Q: How does a small helical binder cover a surface that mixes aromatic and aliphatic side chains with positive charges and polar loops? That is the problem at this site on bacterial Ferredoxin III, and the binder has 86 residues to work with.

Target: MSFVTFTTRNGTPWTPKYLTAIDQELCIGCGRCYKVCTMGVLKLMGTNEDGDMCDPFDDDDGEIERKVMTIDNAGNCIGCSSCNAVCGTNAQKHEALAA

Starting binder: SIENLFNAILSEPDDDLVRDLKSKARELQIVYNRKKSQGISDDEAASVSAILSTSKIAIDIYSESAREYFINAMTKEIERMIRRLQ

The predicted pose of the binder on its target:
């Protein structure tokens, strides 16, 4: 047994699947995952023409090429998978956490 | 099924934490059934299923401190899902 696991009262193990990655090529920045996550795991970012991360709300010079969702506080994730369920482009990876 | 998950949660014996979660699950059931009849998306149905599955697991966690943590978290998830489906 090498993954974070909780025991239920019947002795059955539960191994939560945590958000570990968001594929920037598949993510469209729609914000659905951000809206469902109550744990503050996610942060919307912009990317510029050079691929650098920038403030998604400060576009005075038209620098933002696109918006993408990023993982900001991975440690807050509880493994409920609600964000994966609302992602329409299947951009997310959810994995068991090594114990 | 989602119907079975609702029934399982709503049949749990009450305590202070489970009572709150069951009350919100009852509200979600009403909203979900309405939304389902109007046309619920696969993503919305999957999110409801995931929230209910984890809620049932949380109720059954043996460790008292972990149980309280996950029940409170899932109650908030249910509340947010109610708003999303309305």
């Amino acid at each position: 047994m090498s993954f974070v696991t909780f025991t239920t009262r019947n002795g059955t193990p539960w191994t939560p699947k945590y958000l570990t990655a968001i594929d920037q090529e598949l993510c469209i920045g729609c914000g659905r995952c951000y809206k469902v996550c109550t744990m503050g795991v996610l942060k919307l970012m912009g990317t510029n023409e050079d691929g650098d991360m920038c403030d998604p709300f400060d576009d005075d010079d038209g620098e933002i090429e696109r918006k993408v969702m990023t993982i900001d506080n991975a440690g807050n994730c509880i493994g409920c998978s609600s964000c994966n369920a609302v992602c329409g482009t299947n951009a997310q990876k959810h994995e068991a956490l090594a114990a | 099924s989602i119907e079975n998950l609702f029934n399982a949660i709503l049949s749990e014996p009450d305590d202070d934490l489970v009572r709150d979660l069951k009350s919100k699950a009852r509200e979600l059931q009403i909203v979900y059934n309405r939304k389902k009849s109007q046309g619920i998306s696969d993503d919305e149905a999957a999110s409801v299923s995931a929230i209910l599955s984890t809620s049932k697991i949380a109720i059954d966690i043996y460790s008292e401190s972990a149980r309280e943590y996950f029940i409170n978290a899932m109650t908030k998830e249910i509340e947010r899902m109610i708003r999303r489906l309305q």

A: It has to shield greasy surface from water without leaving buried polar groups unpaired. All structures and binding outcomes here are computed, and none has been checked by experiment.

Q: What does E12P+I61R+R84H do to the starting binder?

A: It is predicted to weaken binding. Originally, binder I61 rests on target W14, R84 lies against the like-charged target K35, and E12 grazes target R9. The candidate has no reliable bound structure. A charge beside W14 may be unwelcome, but the swaps cannot be judged separately.

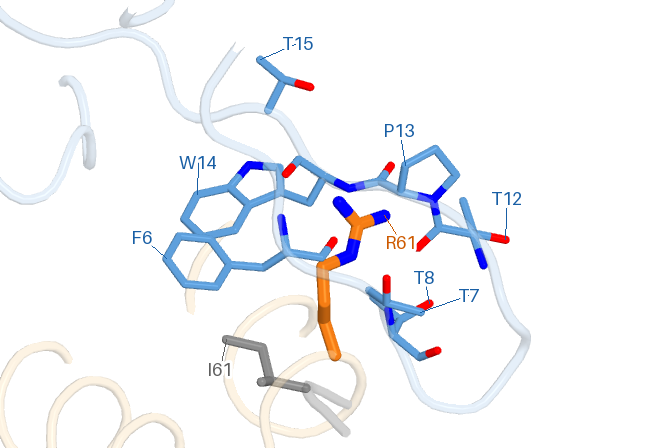
I61R overlaid on the earlier pose near target F6 and W14, with the old side chain gray, the new one orange and target residues blue. In every panel, a dashed line is a polar contact in that particular model; only those that persist from model to model count as bonds in the text.

Q: And F70Y alone?

A: Predicted binding is greatly improved, making this the best design so far. The ring keeps its contacts with target F6, W14 and I78, and the tyrosine adds a hydrogen bond to the I78 backbone. Binder Y62 also settles against target T7. The hydroxyl probably helps by pairing with a polar group amid hydrophobic surface.

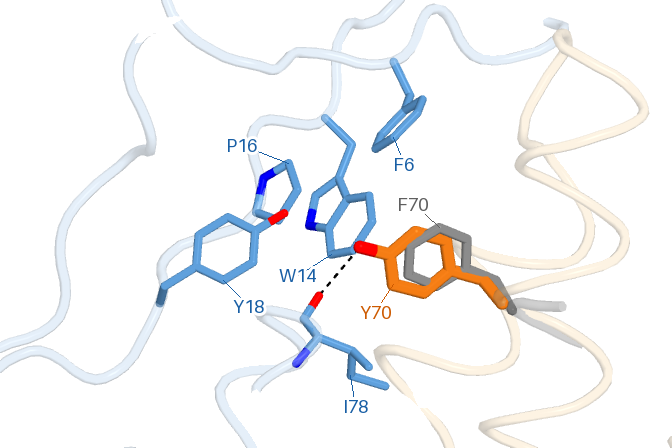
F70Y among target F6, W14 and I78.

Q: With Y70 in place, how does S47K+T54I+R84I fare?

A: It underperforms badly in silico. Binder K47 gains contact with target V86, but I84 keeps little of the arginine's contact with target K35. Binder I54 still touches target C80, yet lacks threonine's hydroxyl and loses the hydrogen bond to that backbone, a plausible part of the cost.

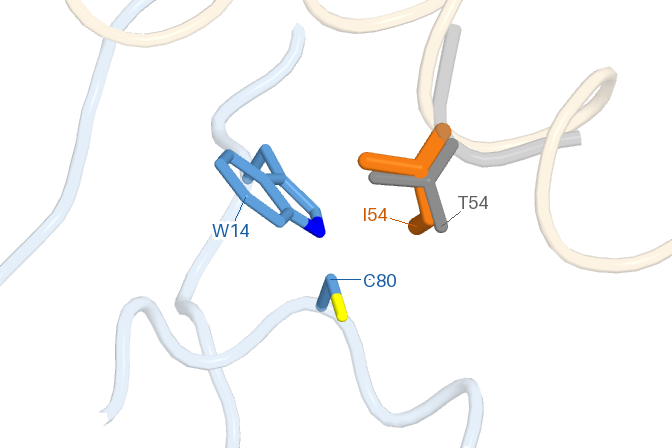
T54I beside target W14 and C80.

Q: What about A50F+I61W+A73L?

A: Predicted binding is sharply reduced, and no convincing complex forms. In the best design so far, A50 sits against target S82, I61 against target F6 and W14, and A73 close to target I78. Every swap adds bulk, so crowding is a reasonable guess.

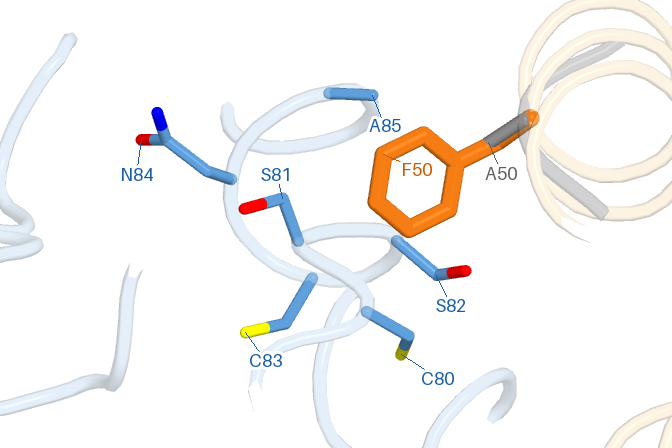
A50F overlaid on the earlier pose near target S82 and A85.

Q: What happens with E77R?

A: This swap is predicted to weaken binding greatly. Binder E77, on helix 4, contacts target T38 and hydrogen-bonds to target S82. With arginine, the binder's placement becomes uncertain. In this sequence, the longer, positive side chain seems unable to replace those interactions.

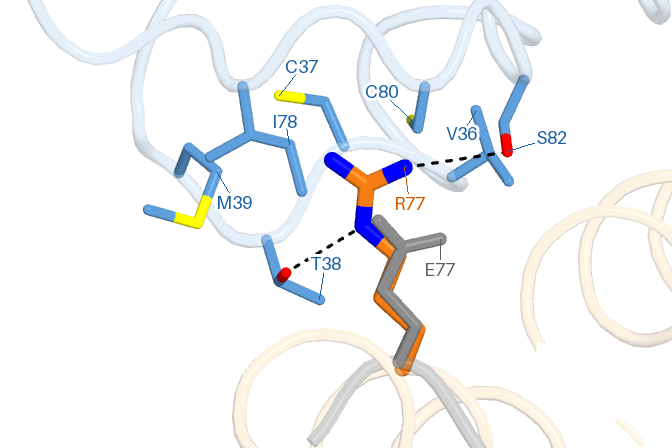
E77R near target T38, C80 and S82.

Q: How does A50N+I57Y+M74E compare?

A: It heavily underperforms in silico, with no dependable binding arrangement. The swaps put polar groups where binder A50 meets target S82, I57 meets target W14 and M74 brushes target C80. Stripping water from those groups could be costly.

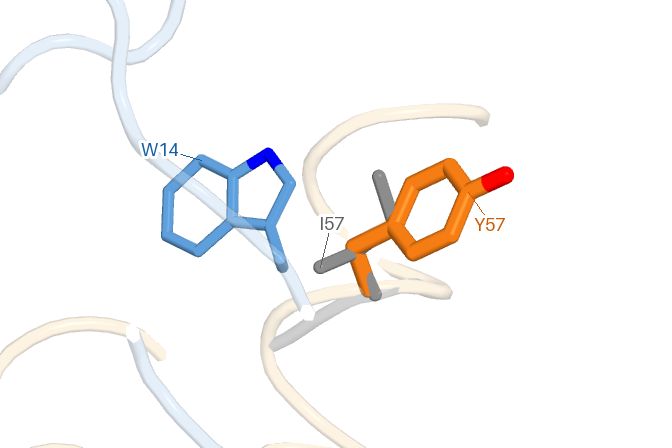
I57Y overlaid on the earlier pose beside target W14.

Q: And the charge reversal R67D?

A: Predicted binding is much reduced. Binder R67, on helix 4, lies near target R9, so an acid might be expected to turn repulsion into attraction. Instead the complex is poorly defined, which the contacts do not explain.

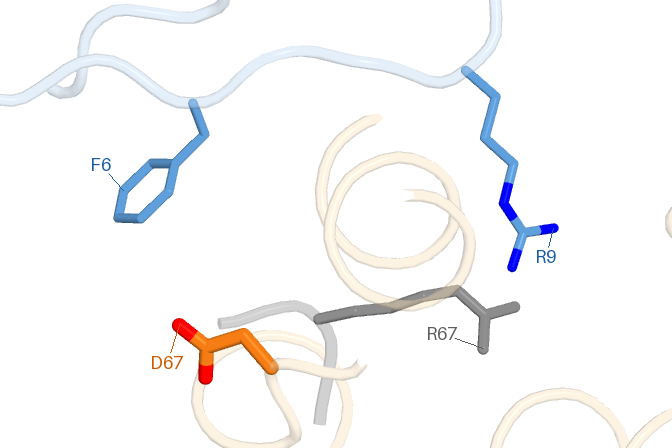
R67D overlaid on the earlier pose near target F6 and R9.

Q: What comes of D60V+A73L+R80K?

A: The candidate is predicted to weaken binding severely and cannot be placed reliably. Binder D60 lies against target T8 and shares a backbone hydrogen bond with target R9, while R80 bonds to the target C37 backbone. Valine could disturb the local backbone, lysine has less reach, and L73 might crowd target I78.

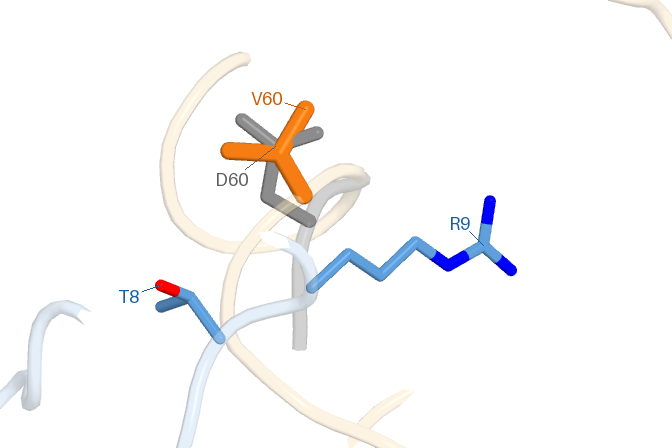
D60V overlaid on the earlier pose beside target T8 and R9.

Q: What about D60Y+I61V+Y70T?

A: Predicted binding is steeply reduced, leaving no trustworthy structure. Threonine is probably too short to span target F6, W14 and I78 as binder Y70 does. The other swaps alter residues facing target T8, F6 and W14, so they may share the blame.

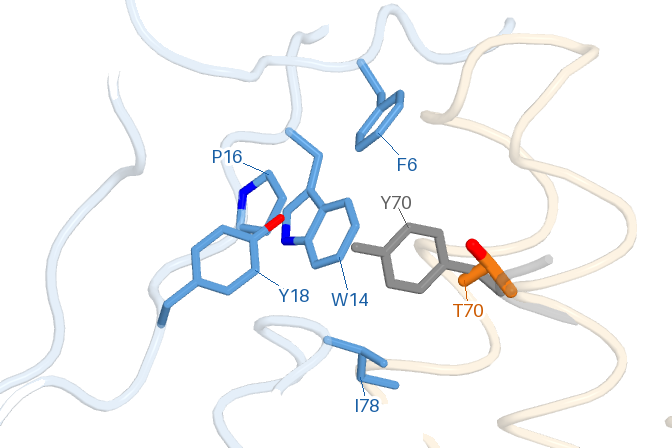
Y70T overlaid on the earlier pose among target F6, W14 and I78.

Q: How does S47A+I61L+R80N do?

A: It outperforms the best design so far in silico, and all three swaps are carried forward. The contacts offer no clear reason. Binder A47 only skims target A85 and V86, L61 touches target F6 and W14 more lightly than isoleucine, and N80 gives up arginine's hydrogen bond to the target C37 backbone. Binder A50 and Y62 also lose their packing against target S82 and T7, respectively.

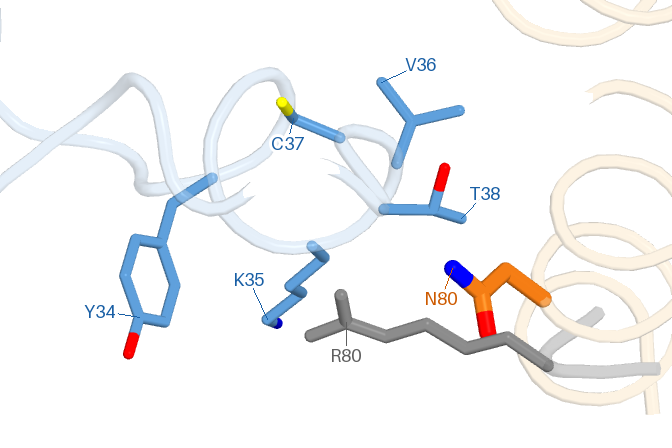
R80N near target K35, C37 and T38.

Q: From that design, what does A50L+E77R give?

A: Predicted binding is essentially unchanged, so neither swap is kept. Binder L50 reaches target V36, S82 and A85, where alanine only grazes A85. R77 trades glutamate's hydrogen bond with target S82 for bonds with target V36 and T38, and touches target M39. Binder D43 gains a salt bridge to target K35, while T54 loses packing against target W14 and C80. Gains and losses appear to cancel. Arginine at 77 is thus tolerated here, perhaps because of L50 or the swaps just adopted.

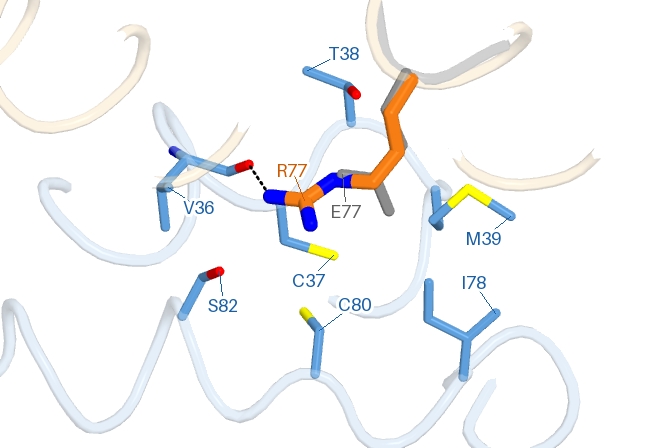
E77R near target V36, T38 and M39, with the old binder overlaid on the new pose.

Q: And I57M+I59R+M74L?

A: This candidate underperforms by a wide margin in silico, without a settled binding mode. Methionine may fit target W14 less snugly than binder I57, and R59 brings a positive charge near target R9. The swap at 74, beside target C80, could also contribute.

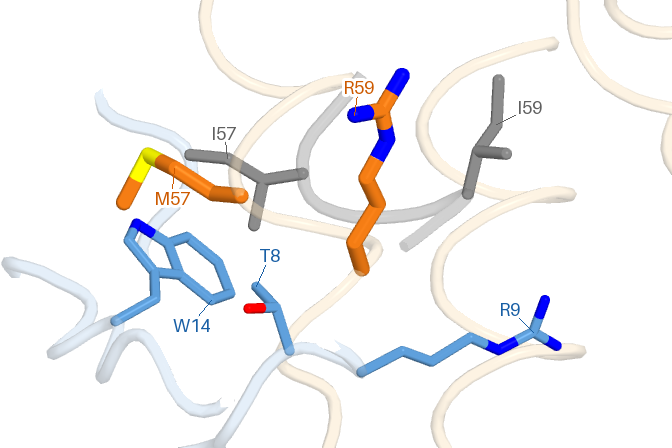
I57M+I59R overlaid on the earlier pose near target T8, R9 and W14.

Q: What does Y70G do?

A: It is predicted to weaken binding drastically, and the binder has no clear position on the target. Glycine removes both the ring that meets target F6, W14 and I78 and the hydroxyl available to the I78 backbone. Its flexibility may also loosen helix 4.

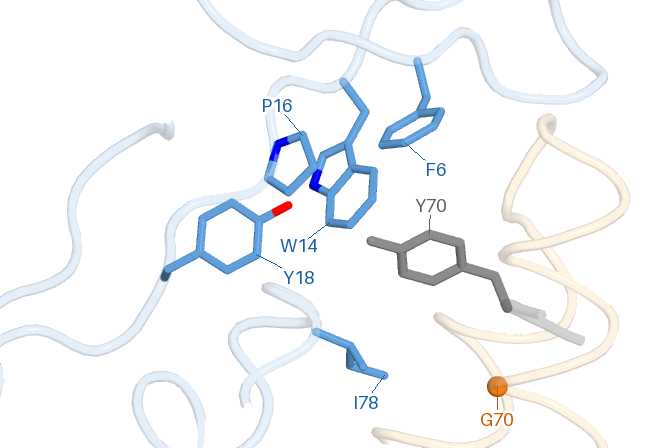
Y70G among target F6, W14 and I78.

Q: How about I30S+Y62P+R84L?

A: Predicted binding is reduced. In the binder's loop, Y62 shares a backbone hydrogen bond with target T7. Proline, which has no amide hydrogen, loses it and touches target T8 instead, while binder A66 loses contact with target F6. These losses may outweigh the new contacts, including binder L84 against target K35 and V36. Position 30, on helix 2, has no consistent target contact with either side chain.

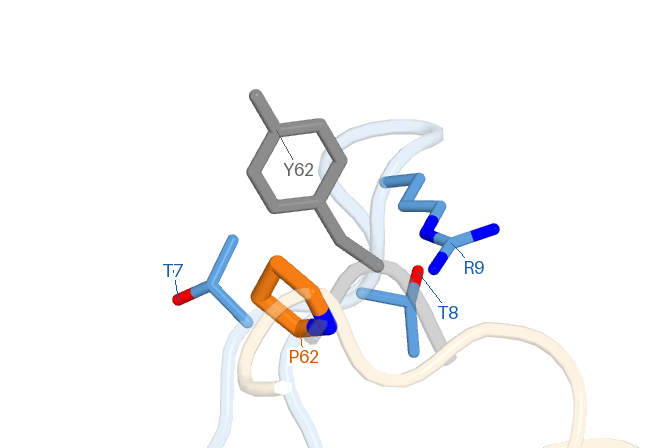
Y62P beside target T7, T8 and R9.

Q: What is the result for A46I+I57F+M74L?

A: It is predicted to weaken binding substantially, with no credible complex. Binder A46 and M74 make only glancing contact with target A85 and C80, whereas I57 rests on target W14. Every candidate replacing I57 so far fares poorly, hinting at a shape preference, though each also changes M74.

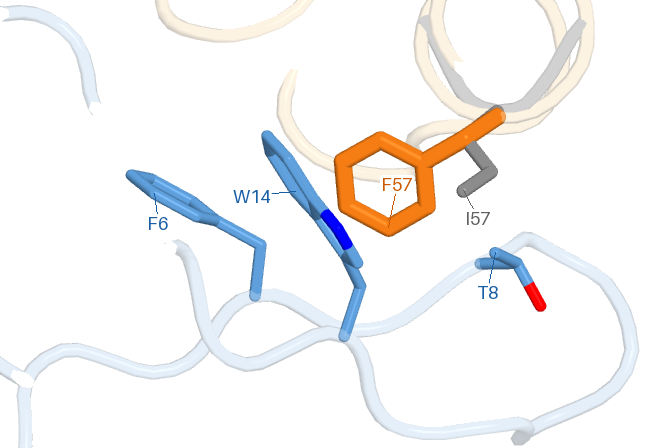
I57F overlaid on the earlier pose near target F6, T8 and W14.

Q: And L61H+Y69L+N80W?

A: In silico it underperforms markedly, and its placement is unresolved. It removes the binder Y69 ring from target I78, puts a more polar residue near target F6 and W14, and adds a bulky ring near target K35 through T38. Any of these could be responsible.

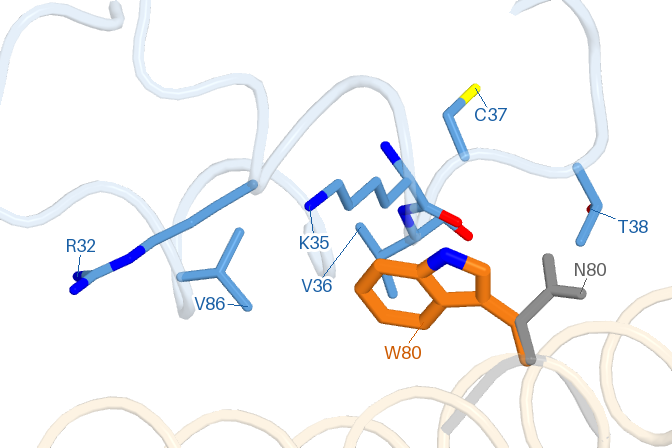
N80W overlaid on the earlier pose near target K35, V36 and T38.

Q: What does A47V+R84L do?

A: The pair is predicted to strengthen binding, and both swaps are kept. On helix 3, V47 nestles against target A85 and V86, which alanine hardly reaches. On helix 4, L84 replaces a positive charge near target R32 and K35 with nonpolar contact against K35 and V36. Binder D43, L61 and Y62 also gain packing against target V86, F6 and T7, respectively. Better filling and less repulsion probably help, though neither swap is tested alone.

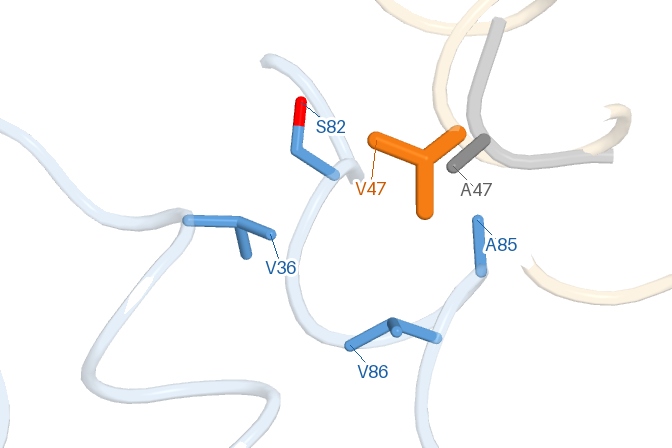
A47V near target V36, A85 and V86.

Q: Which design comes out on top overall?

A: The one carrying A47V and R84L on the earlier gains, which relative to the start is S47V+I61L+F70Y+R80N+R84L. Its predicted binding is greatly improved over the starting binder, and its interface is modelled with confidence.

Final binder: SIENLFNAILSEPDDDLVRDLKSKARELQIVYNRKKSQGISDDEAAVVSAILSTSKIAIDLYSESAREYYINAMTKEIENMIRLLQ

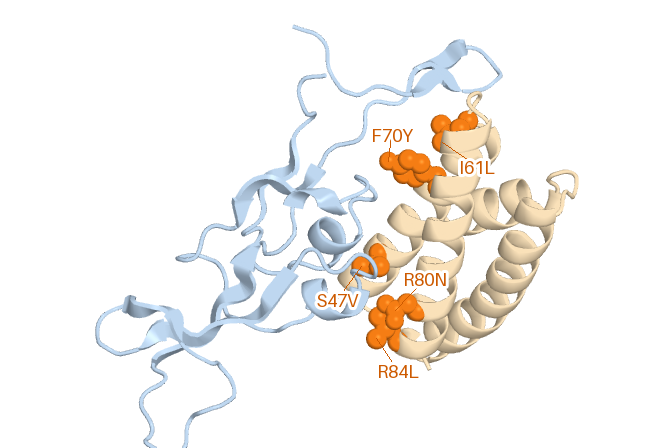
The whole final complex, with the target pale blue, the binder pale orange and side chains that differ from the start as orange spheres.

Q: So what does this target want from a binder?

A: The predictions most clearly favor tyrosine at binder position 70, with its ring against target F6, W14 and I78 and a hydrogen bond to the I78 backbone. Binder I57, L61, A66 and Y69 cover the same hydrophobic patch. Elsewhere, they favor moderately sized aliphatic residues: V47 against target A85 and V86, and L84 against target K35 and V36.

The favored design also pairs the target's polar groups. Binder T54 hydrogen-bonds to the target C80 backbone, E77 to target S82, and N80, in the final model, to the target K35 backbone. Binder D60 and Y62 bond through their own backbones to those of target R9 and T7, and D43 forms a salt bridge with target R32.

The predictions argue against losing the ring at binder position 70, against aspartate at 67, and against arginine at 77 unless its surroundings accommodate it. Less certainly, because these swaps come in groups, they disfavor proline at 62, replacements for T54 or I57, and charged or aromatic residues at 61.